# Shaping a minibinder for a DUF2442 protein

How does a small protein grip a surface that mixes exposed backbone, greasy side chains and polar groups? It has to cover the hydrophobic parts while replacing the hydrogen bonds that the polar parts make with water. Here a 71-residue minibinder faces that problem on a DUF2442 domain-containing protein from Massilia.

Target sequence: MDGIYFSCADVTSLSPHGFWLQCGEEELYLPFVEFPVFEHATIAQICRVRCVSTGRVYWPELDVDLTLEAIRNPMAYPRDSMNYDC

Starting binder: MLSKKEILEEFKKEDPNGLNIWEEEGDIWIALVIVDGEEYEFIFKSSDIENLTIKELLKEMIKRAKELENQ

Backbone model:
Amino acid sequence: MDGIYFSCADVTSLSPHGFWLQCGEEELYLPFVEFPVFEHATIAQICRVRCVSTGRVYWPELDVDLTLEAIRNPMAYPRDSMNYDC
Amino acid sequence: MLSKKEILEEFKKEDPNGLNIWEEEGDIWIALVIVDGEEYEFIFKSSDIENLTIKELLKEMIKRAKELENQ
């Protein structure tokens, strides 16, 4: 047992319209239209992402906490619990 | 449910100068930009681009690509 190893989230690529996040074997797309907090963020701020628990990721410089389910289905996930109302 | 390839193709329709960047080895980034139907590839260190927004980087890459066309 490796104990604690959290290489579960990496930003793999970016475009002017959104970015891709690799979580385990899954690559998820975060469009800026659905997640506007990232639209004016620097490349470093977007790329500095951590796994905080199974199925949750956090951007410390932006103070954004998202579940993978919210990324997969942004229209279905409750937005009032997310810090992206900017 | 669009794949990454399909999403990138839609971006070319909306923004013909599309940009896609990715990290290769932790400190190296590769940027692809399309200018006048031609693809250009640029290589950066993270320190060179990390404080830019992606849109700011796109503007710089389009400028560099046009300079290469005029050489």

All structures and effects below come from a structural model and, however plausible, remain unverified predictions.

At the start, the binder's first strand pairs with the target backbone at L14. Its first helix lies against target W20 and Y29, while a loop and its second helix meet target P16 and I43. Mutations always refer to the binder, and each design is compared with the baseline, the best design so far.

## The helices and their neighbors

Binder T53, in a loop, rests on target H40, and I54, in helix 2, touches target L14, S15, P16 and F32. What happens with T53S and I54L?

Result: The modelled interaction is about as strong as before, so the baseline stays. S53 still meets target H40, while L54 trades target P16 and F32 for I43, perhaps an even exchange.

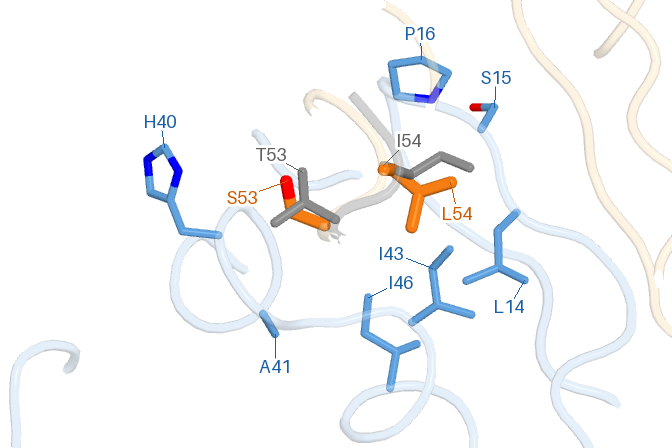
I54L and T53S near target L14, P16, H40 and I43, with old side chains gray, new ones orange and target residues blue. Dashes in these pictures mark polar contacts in a single prediction; the description keeps to bonds found in a majority of the models.

In helix 1, I7 lies against the rings of target W20 and Y29. Does moving its branch point, with I7L, matter?

Result: Predicted binding is essentially unchanged, and I7 stays. Leucine keeps target W20 but loses Y29, suggesting that this second contact is dispensable.

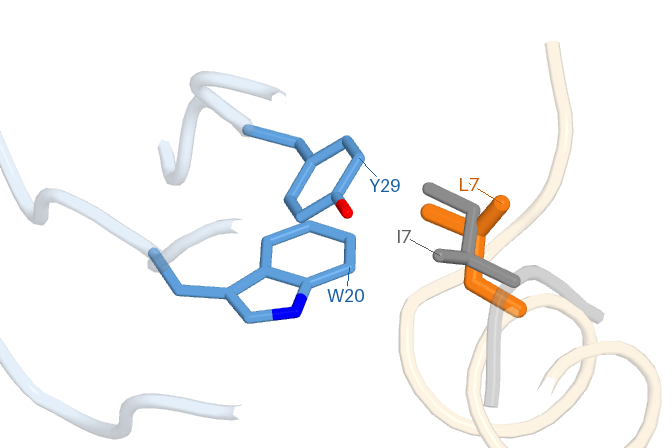
I7L beside target W20 and Y29.

How does I54M, an unbranched side chain, fare where isoleucine meets target L14, S15, P16 and F32?

Result: This is a better predicted binder and becomes the baseline. M54 gives up target F32, keeps the other three and adds I43. Its flexibility probably lets it fit between the target's strand and helix better than the branched alternatives.

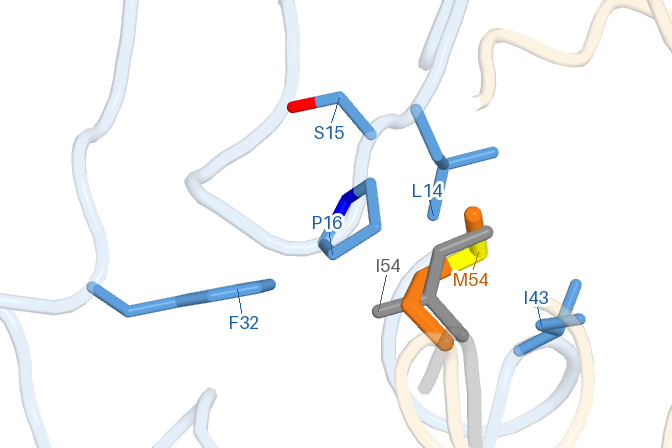
I54M among target L14, S15, P16, F32 and I43.

Strand residue W22 rests on target S13, while loop residue I49 and the new M54 both touch target I43. What do W22L, I49L and M54N do together?

Result: The modelled interaction gets much weaker, and the baseline holds. L22 only grazes target T12, and L49 keeps target I43. N54 hydrogen-bonds to the backbone of target S15 but leaves L14 and P16. Lost hydrophobic cover is a likely cost, though no single mutation can be blamed.

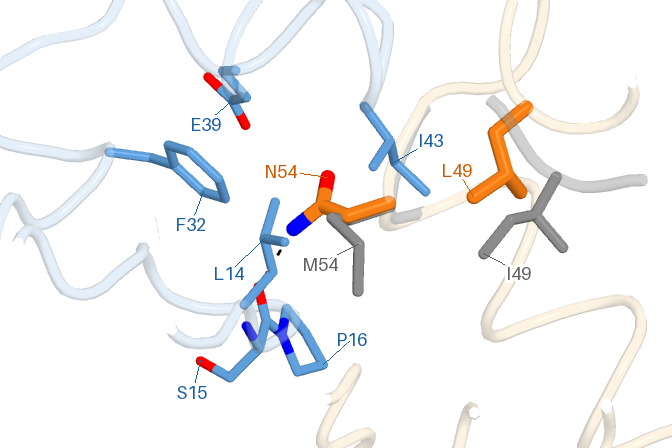
M54N and I49L near target L14, S15, F32 and I43.

L19, in strand 1, leans on target P16. Does L19M change anything?

Result: Expected affinity hardly moves, so L19 remains. Methionine covers the same proline, which apparently accepts either nonpolar partner.

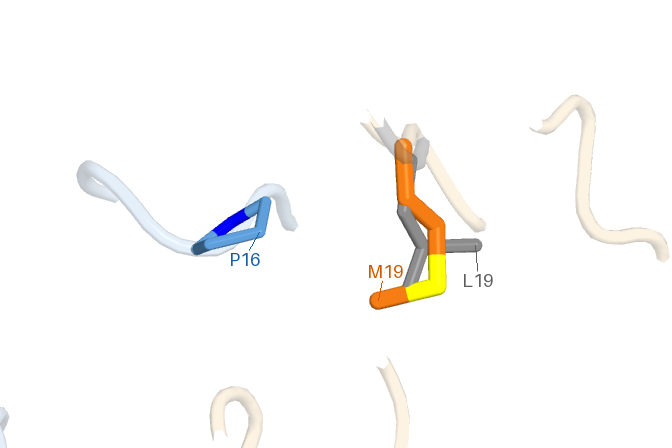
L19M beside target P16.

N20 skims target S13, L14 and S15, M54 spans the patch from target L14 to I43, and L58 touches target P16. What follows from N20P, M54I and L58I?

Result: The design is a poorer predicted binder and is set aside. P20 makes little contact, I58 keeps target P16, and I54 now meets target L14, F32 and I46. Undoing the earlier methionine gain probably contributes, and proline may also strain the strand.

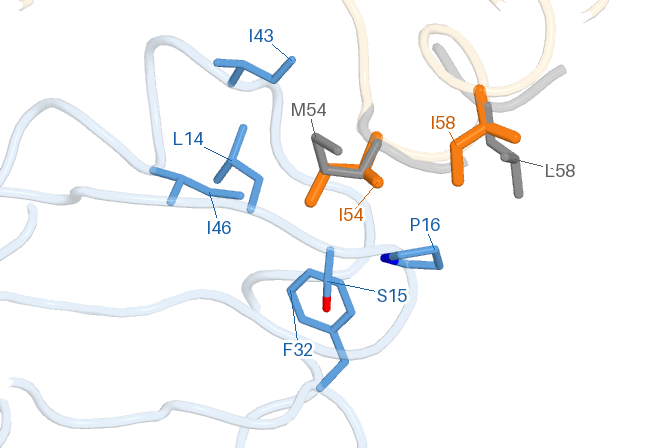
M54I and L58I near target L14, P16, F32, I43 and I46.

## Along the paired strand

Farther along strand 1, E23 just brushes target T12. What does the rigid ring of E23P do here?

Result: The prediction stays level, and the baseline keeps E23. Proline only skims target V11 and T12, so this position seems peripheral.

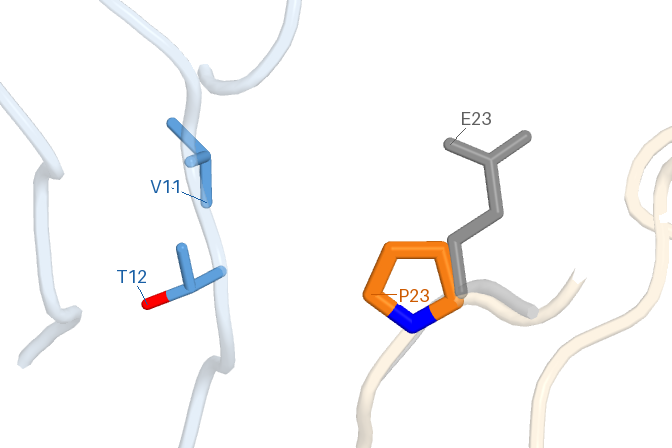
E23P near target V11 and T12.

G18 has no steady contact. I21 pairs with the backbone of target L14 and touches L14 and I43, while loop residue L52 makes a backbone hydrogen bond to target I43. What about G18T, I21L and L52Y?

Result: The combination is expected to enhance affinity, and all three enter the baseline. T18 lies lightly against target P16 and H17, while L21 and Y52 keep their predecessors' contacts. Elsewhere some packing is gained and some lost, including that of M54 on target P16. The contacts offer no clear explanation.

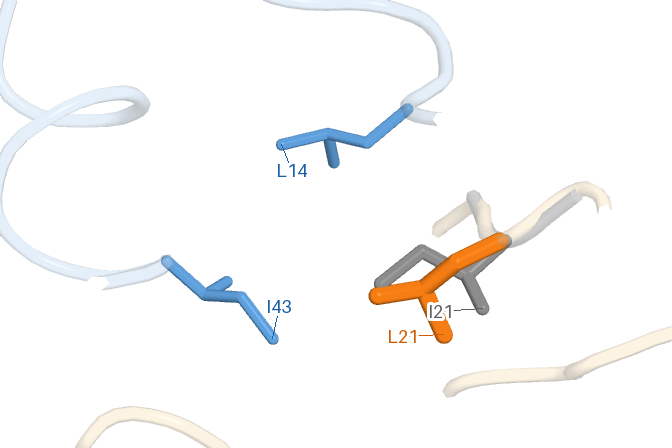
I21L beside target L14 and I43.

L19 covers target P16, N20 grazes target S13 and L14, and I49 sits on target I43. How do L19V, N20A and I49E fare?

Result: A far weaker binder is expected, so none is kept. V19 still reaches target P16 and A20 makes little contact, but E49 nearly loses target I43. Putting a charge beside that hydrophobic residue is a plausible, though unisolated, cause.

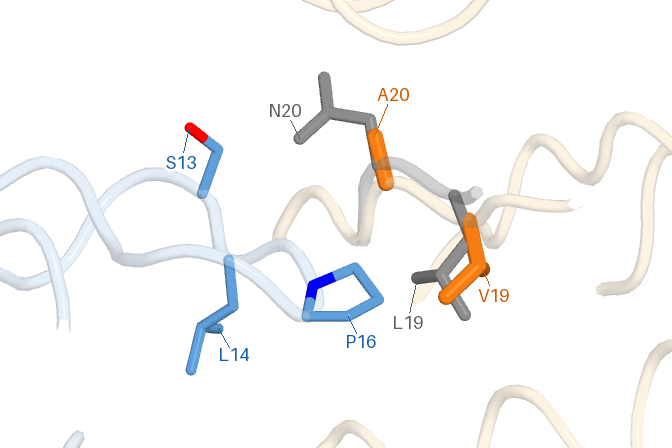
L19V and N20A near target S13, L14 and P16.

## Helix 1 and the loops

F11, in helix 1, touches target S15 and Y29, and loop residue D15 hydrogen-bonds to target H17. What happens when both become amides, with F11Q and D15N?

Result: The modelled interaction gets stronger, making this the new baseline. Q11 hydrogen-bonds to target Y29 and rests on H17. N15 keeps the hydrogen bond to that histidine and also packs against it. Binder K4 gains a hydrogen bond to target S13 and contacts with W20 and E27. Amides can both donate and accept hydrogen bonds, which may suit these polar rings, but the credit belongs to the pair.

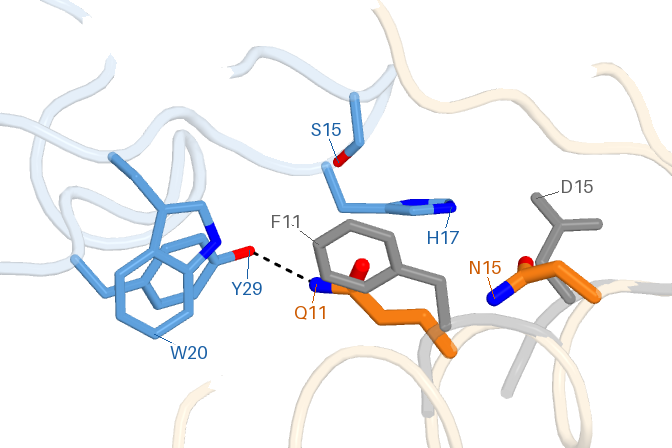
F11Q and D15N near target S15, H17, W20 and Y29.

Binder N17 has no steady contact, Y52 bonds to target I43 through its backbone, and L58 touches target P16. What do N17H, Y52L and L58N bring?

Result: They are expected to reduce affinity and are dropped. The binder's new histidine finds no partner, and positions 52 and 58 keep their contacts. However, N15 no longer packs on target H17, and T18 loses a hydrogen bond it makes to that residue in the baseline. These indirect losses may matter.

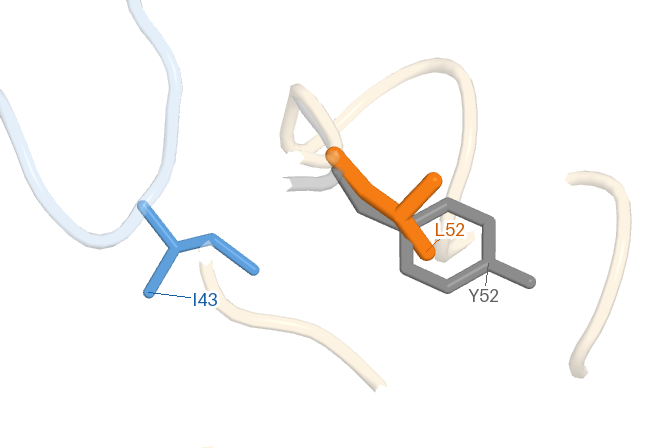
Y52L beside target I43.

## The sheet and its surroundings

E23 now has no steady contact, W29 in strand 2 grazes target L14 and C47, and Y52 holds its backbone bond to target I43. What is the effect of E23P, W29F and Y52L?

Result: Predicted binding weakens, and the baseline stands. P23 meets target T12, F29 meets target I43 and C47, and L52 keeps the bond, while K4 loses contacts. E23P was neutral on an earlier baseline, so suspicion falls on the other two. Y52L also recurs from the previous design, hinting that tyrosine helps in a way its contacts do not show.

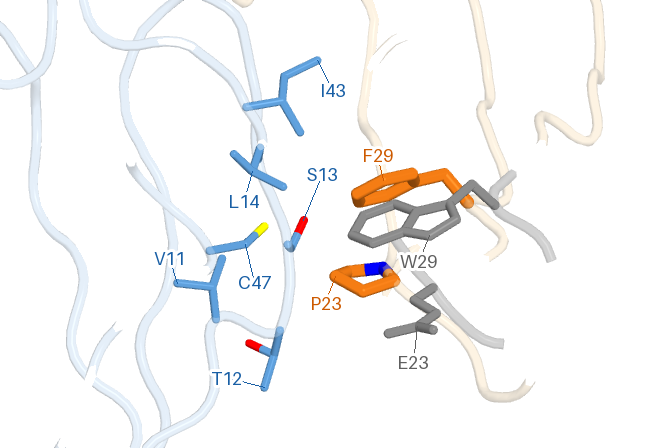
W29F and E23P near target T12, L14, I43 and C47.

Loop residues L2 and D27 of the binder make no steady contact, and N20 skims target S13 and L14. Do L2P, N20L and D27G shift the balance?

Result: The design is expected to bind about as well as the baseline, which stays. P2 and G27 remain out of contact. L20 packs on target S13 and W20, perhaps offsetting the contacts that K4 loses with target S13, W20 and E27.

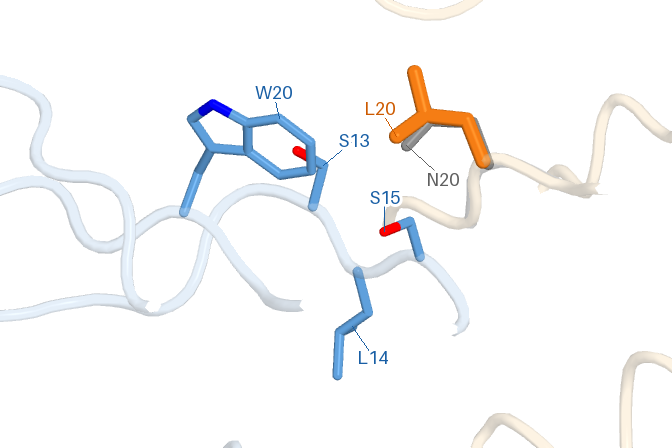
N20L near target S13, L14, S15 and W20.

I7 touches target W20 and Y29, and W22 rests on target S13. Loop residue E50 bonds to the backbone of target I43 and A44 and packs on A44. What comes of I7W, W22L and E50W?

Result: Predicted affinity falls sharply, and the design is discarded. W7 meets target S15 instead of the two rings, L22 has little contact, and W50 loses the backbone bond to target I43. Binder E23 also comes close to target D10, a like charge. The redistributed bulk probably shifts how the binder sits.

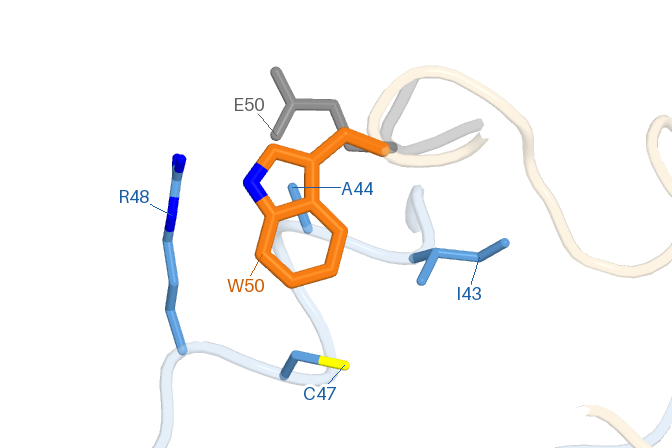
E50W near target I43, A44, C47 and R48.

W22 lies on target S13, and W29 lightly touches target L14 and C47. How do the smaller rings of W22F and W29F compare?

Result: This is a much poorer predicted binder, so both tryptophans stay. F22 keeps target S13 and F29 meets target I43, but contacts with target H17 thin out, and binder E23 again nears target D10. The tryptophans may help position the sheet, although neither is tested alone.

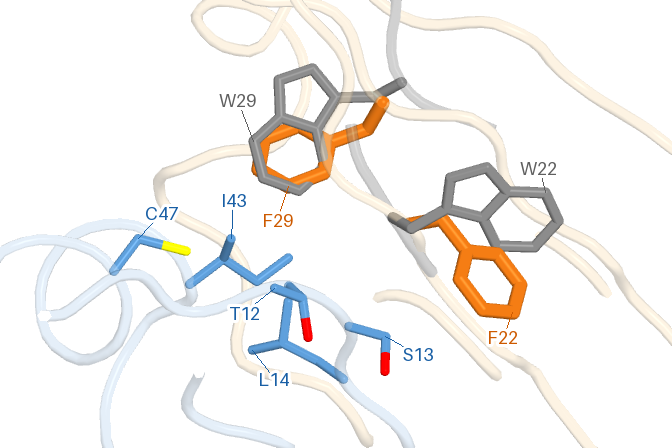
W22F and W29F near target S13, L14, I43 and C47.

Q11 rests on target H17 and hydrogen-bonds to Y29, while I49 touches target I43. What if Q11F and I49F put aromatic rings in both places?

Result: The modelled interaction becomes far weaker, and neither is adopted. F11 packs on target S15 and H17 but cannot supply the hydrogen bond to Y29, and K4 and T18 lose theirs too. F49 still meets target I43. Lost polar pairing probably contributes, and the ring at 49 may fit poorly.

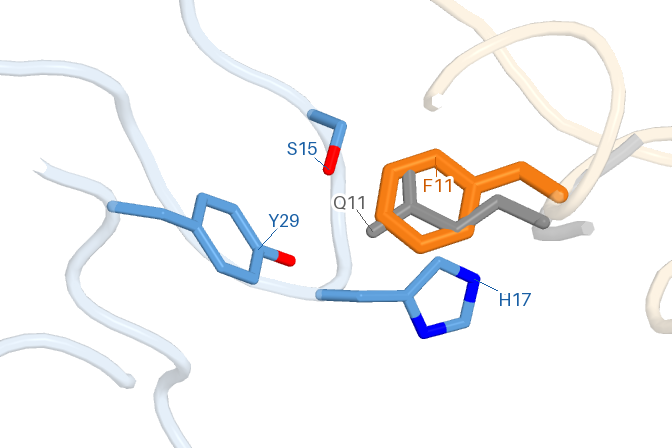
Q11F near target S15, H17 and Y29.

N15 bonds to and packs on target H17, while E50 and Y52 hold the backbone around target I43 and A44. Where do N15T, E50K and Y52I lead?

Result: They are expected to reduce affinity greatly, leaving the baseline in place. T15 hardly reaches target H17. I52 keeps its backbone bond, but K50 loses the one to target I43 and brings a positive charge near target R48. Any of these could contribute.

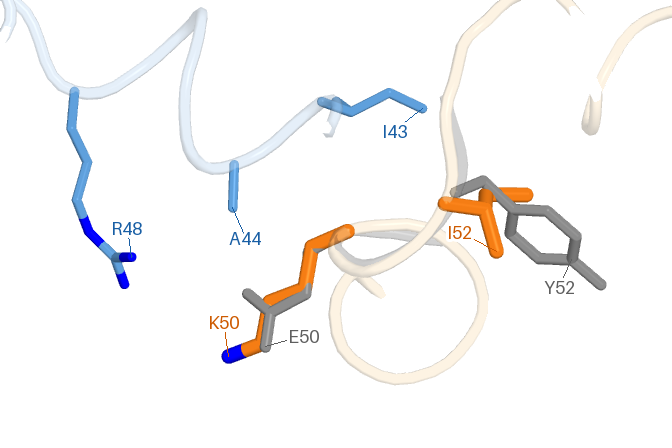
E50K and Y52I near target I43, A44 and R48.

## What this target wants

The best design carries F11Q, D15N, G18T, I21L, L52Y and I54M. It is a far better predicted binder than the start, with a confidently modelled interface.

Final binder: MLSKKEILEEQKKENPNTLNLWEEEGDIWIALVIVDGEEYEFIFKSSDIENYTMKELLKEMIKRAKELENQ

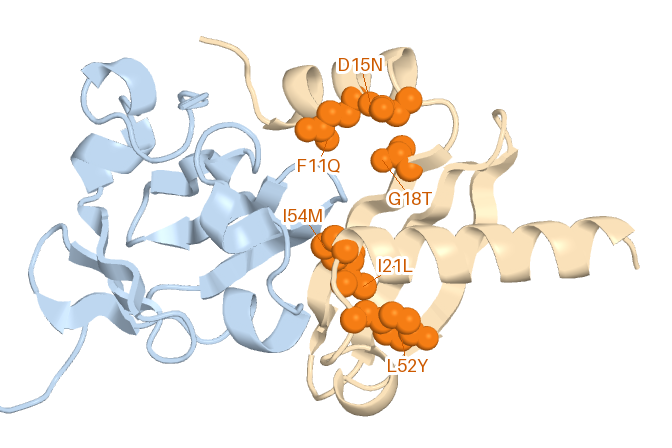
The whole final complex, with the target pale blue, the binder pale orange and side chains that differ from the start as orange spheres.

The predictions favor a binder anchored by backbone hydrogen bonds, from position 21 to target L14 and from positions 50 and 52 to the target helix at I43 and A44. Around these, they favor nonpolar side chains: L21 and I49 on target I43, L19 and L58 on target P16, and I7 on target W20. Flexible methionine at 54 is the one gain traced to a single mutation.

Near target H17 and Y29, they favor neutral hydrogen-bonding groups, supplied by Q11, N15 and T18. Binder K4 adds a salt bridge to target E27, though some of its contacts can go without a net predicted cost.

The predictions argue against replacing W22, W29, I49, E50 or Y52 in the final design, and against a small polar residue at 54, with the caution that those changes all come in combinations. Above all, they favor fit over added contacts, since several weaker predicted binders gain new ones while disturbing the backbone pairing or the polar group around target H17.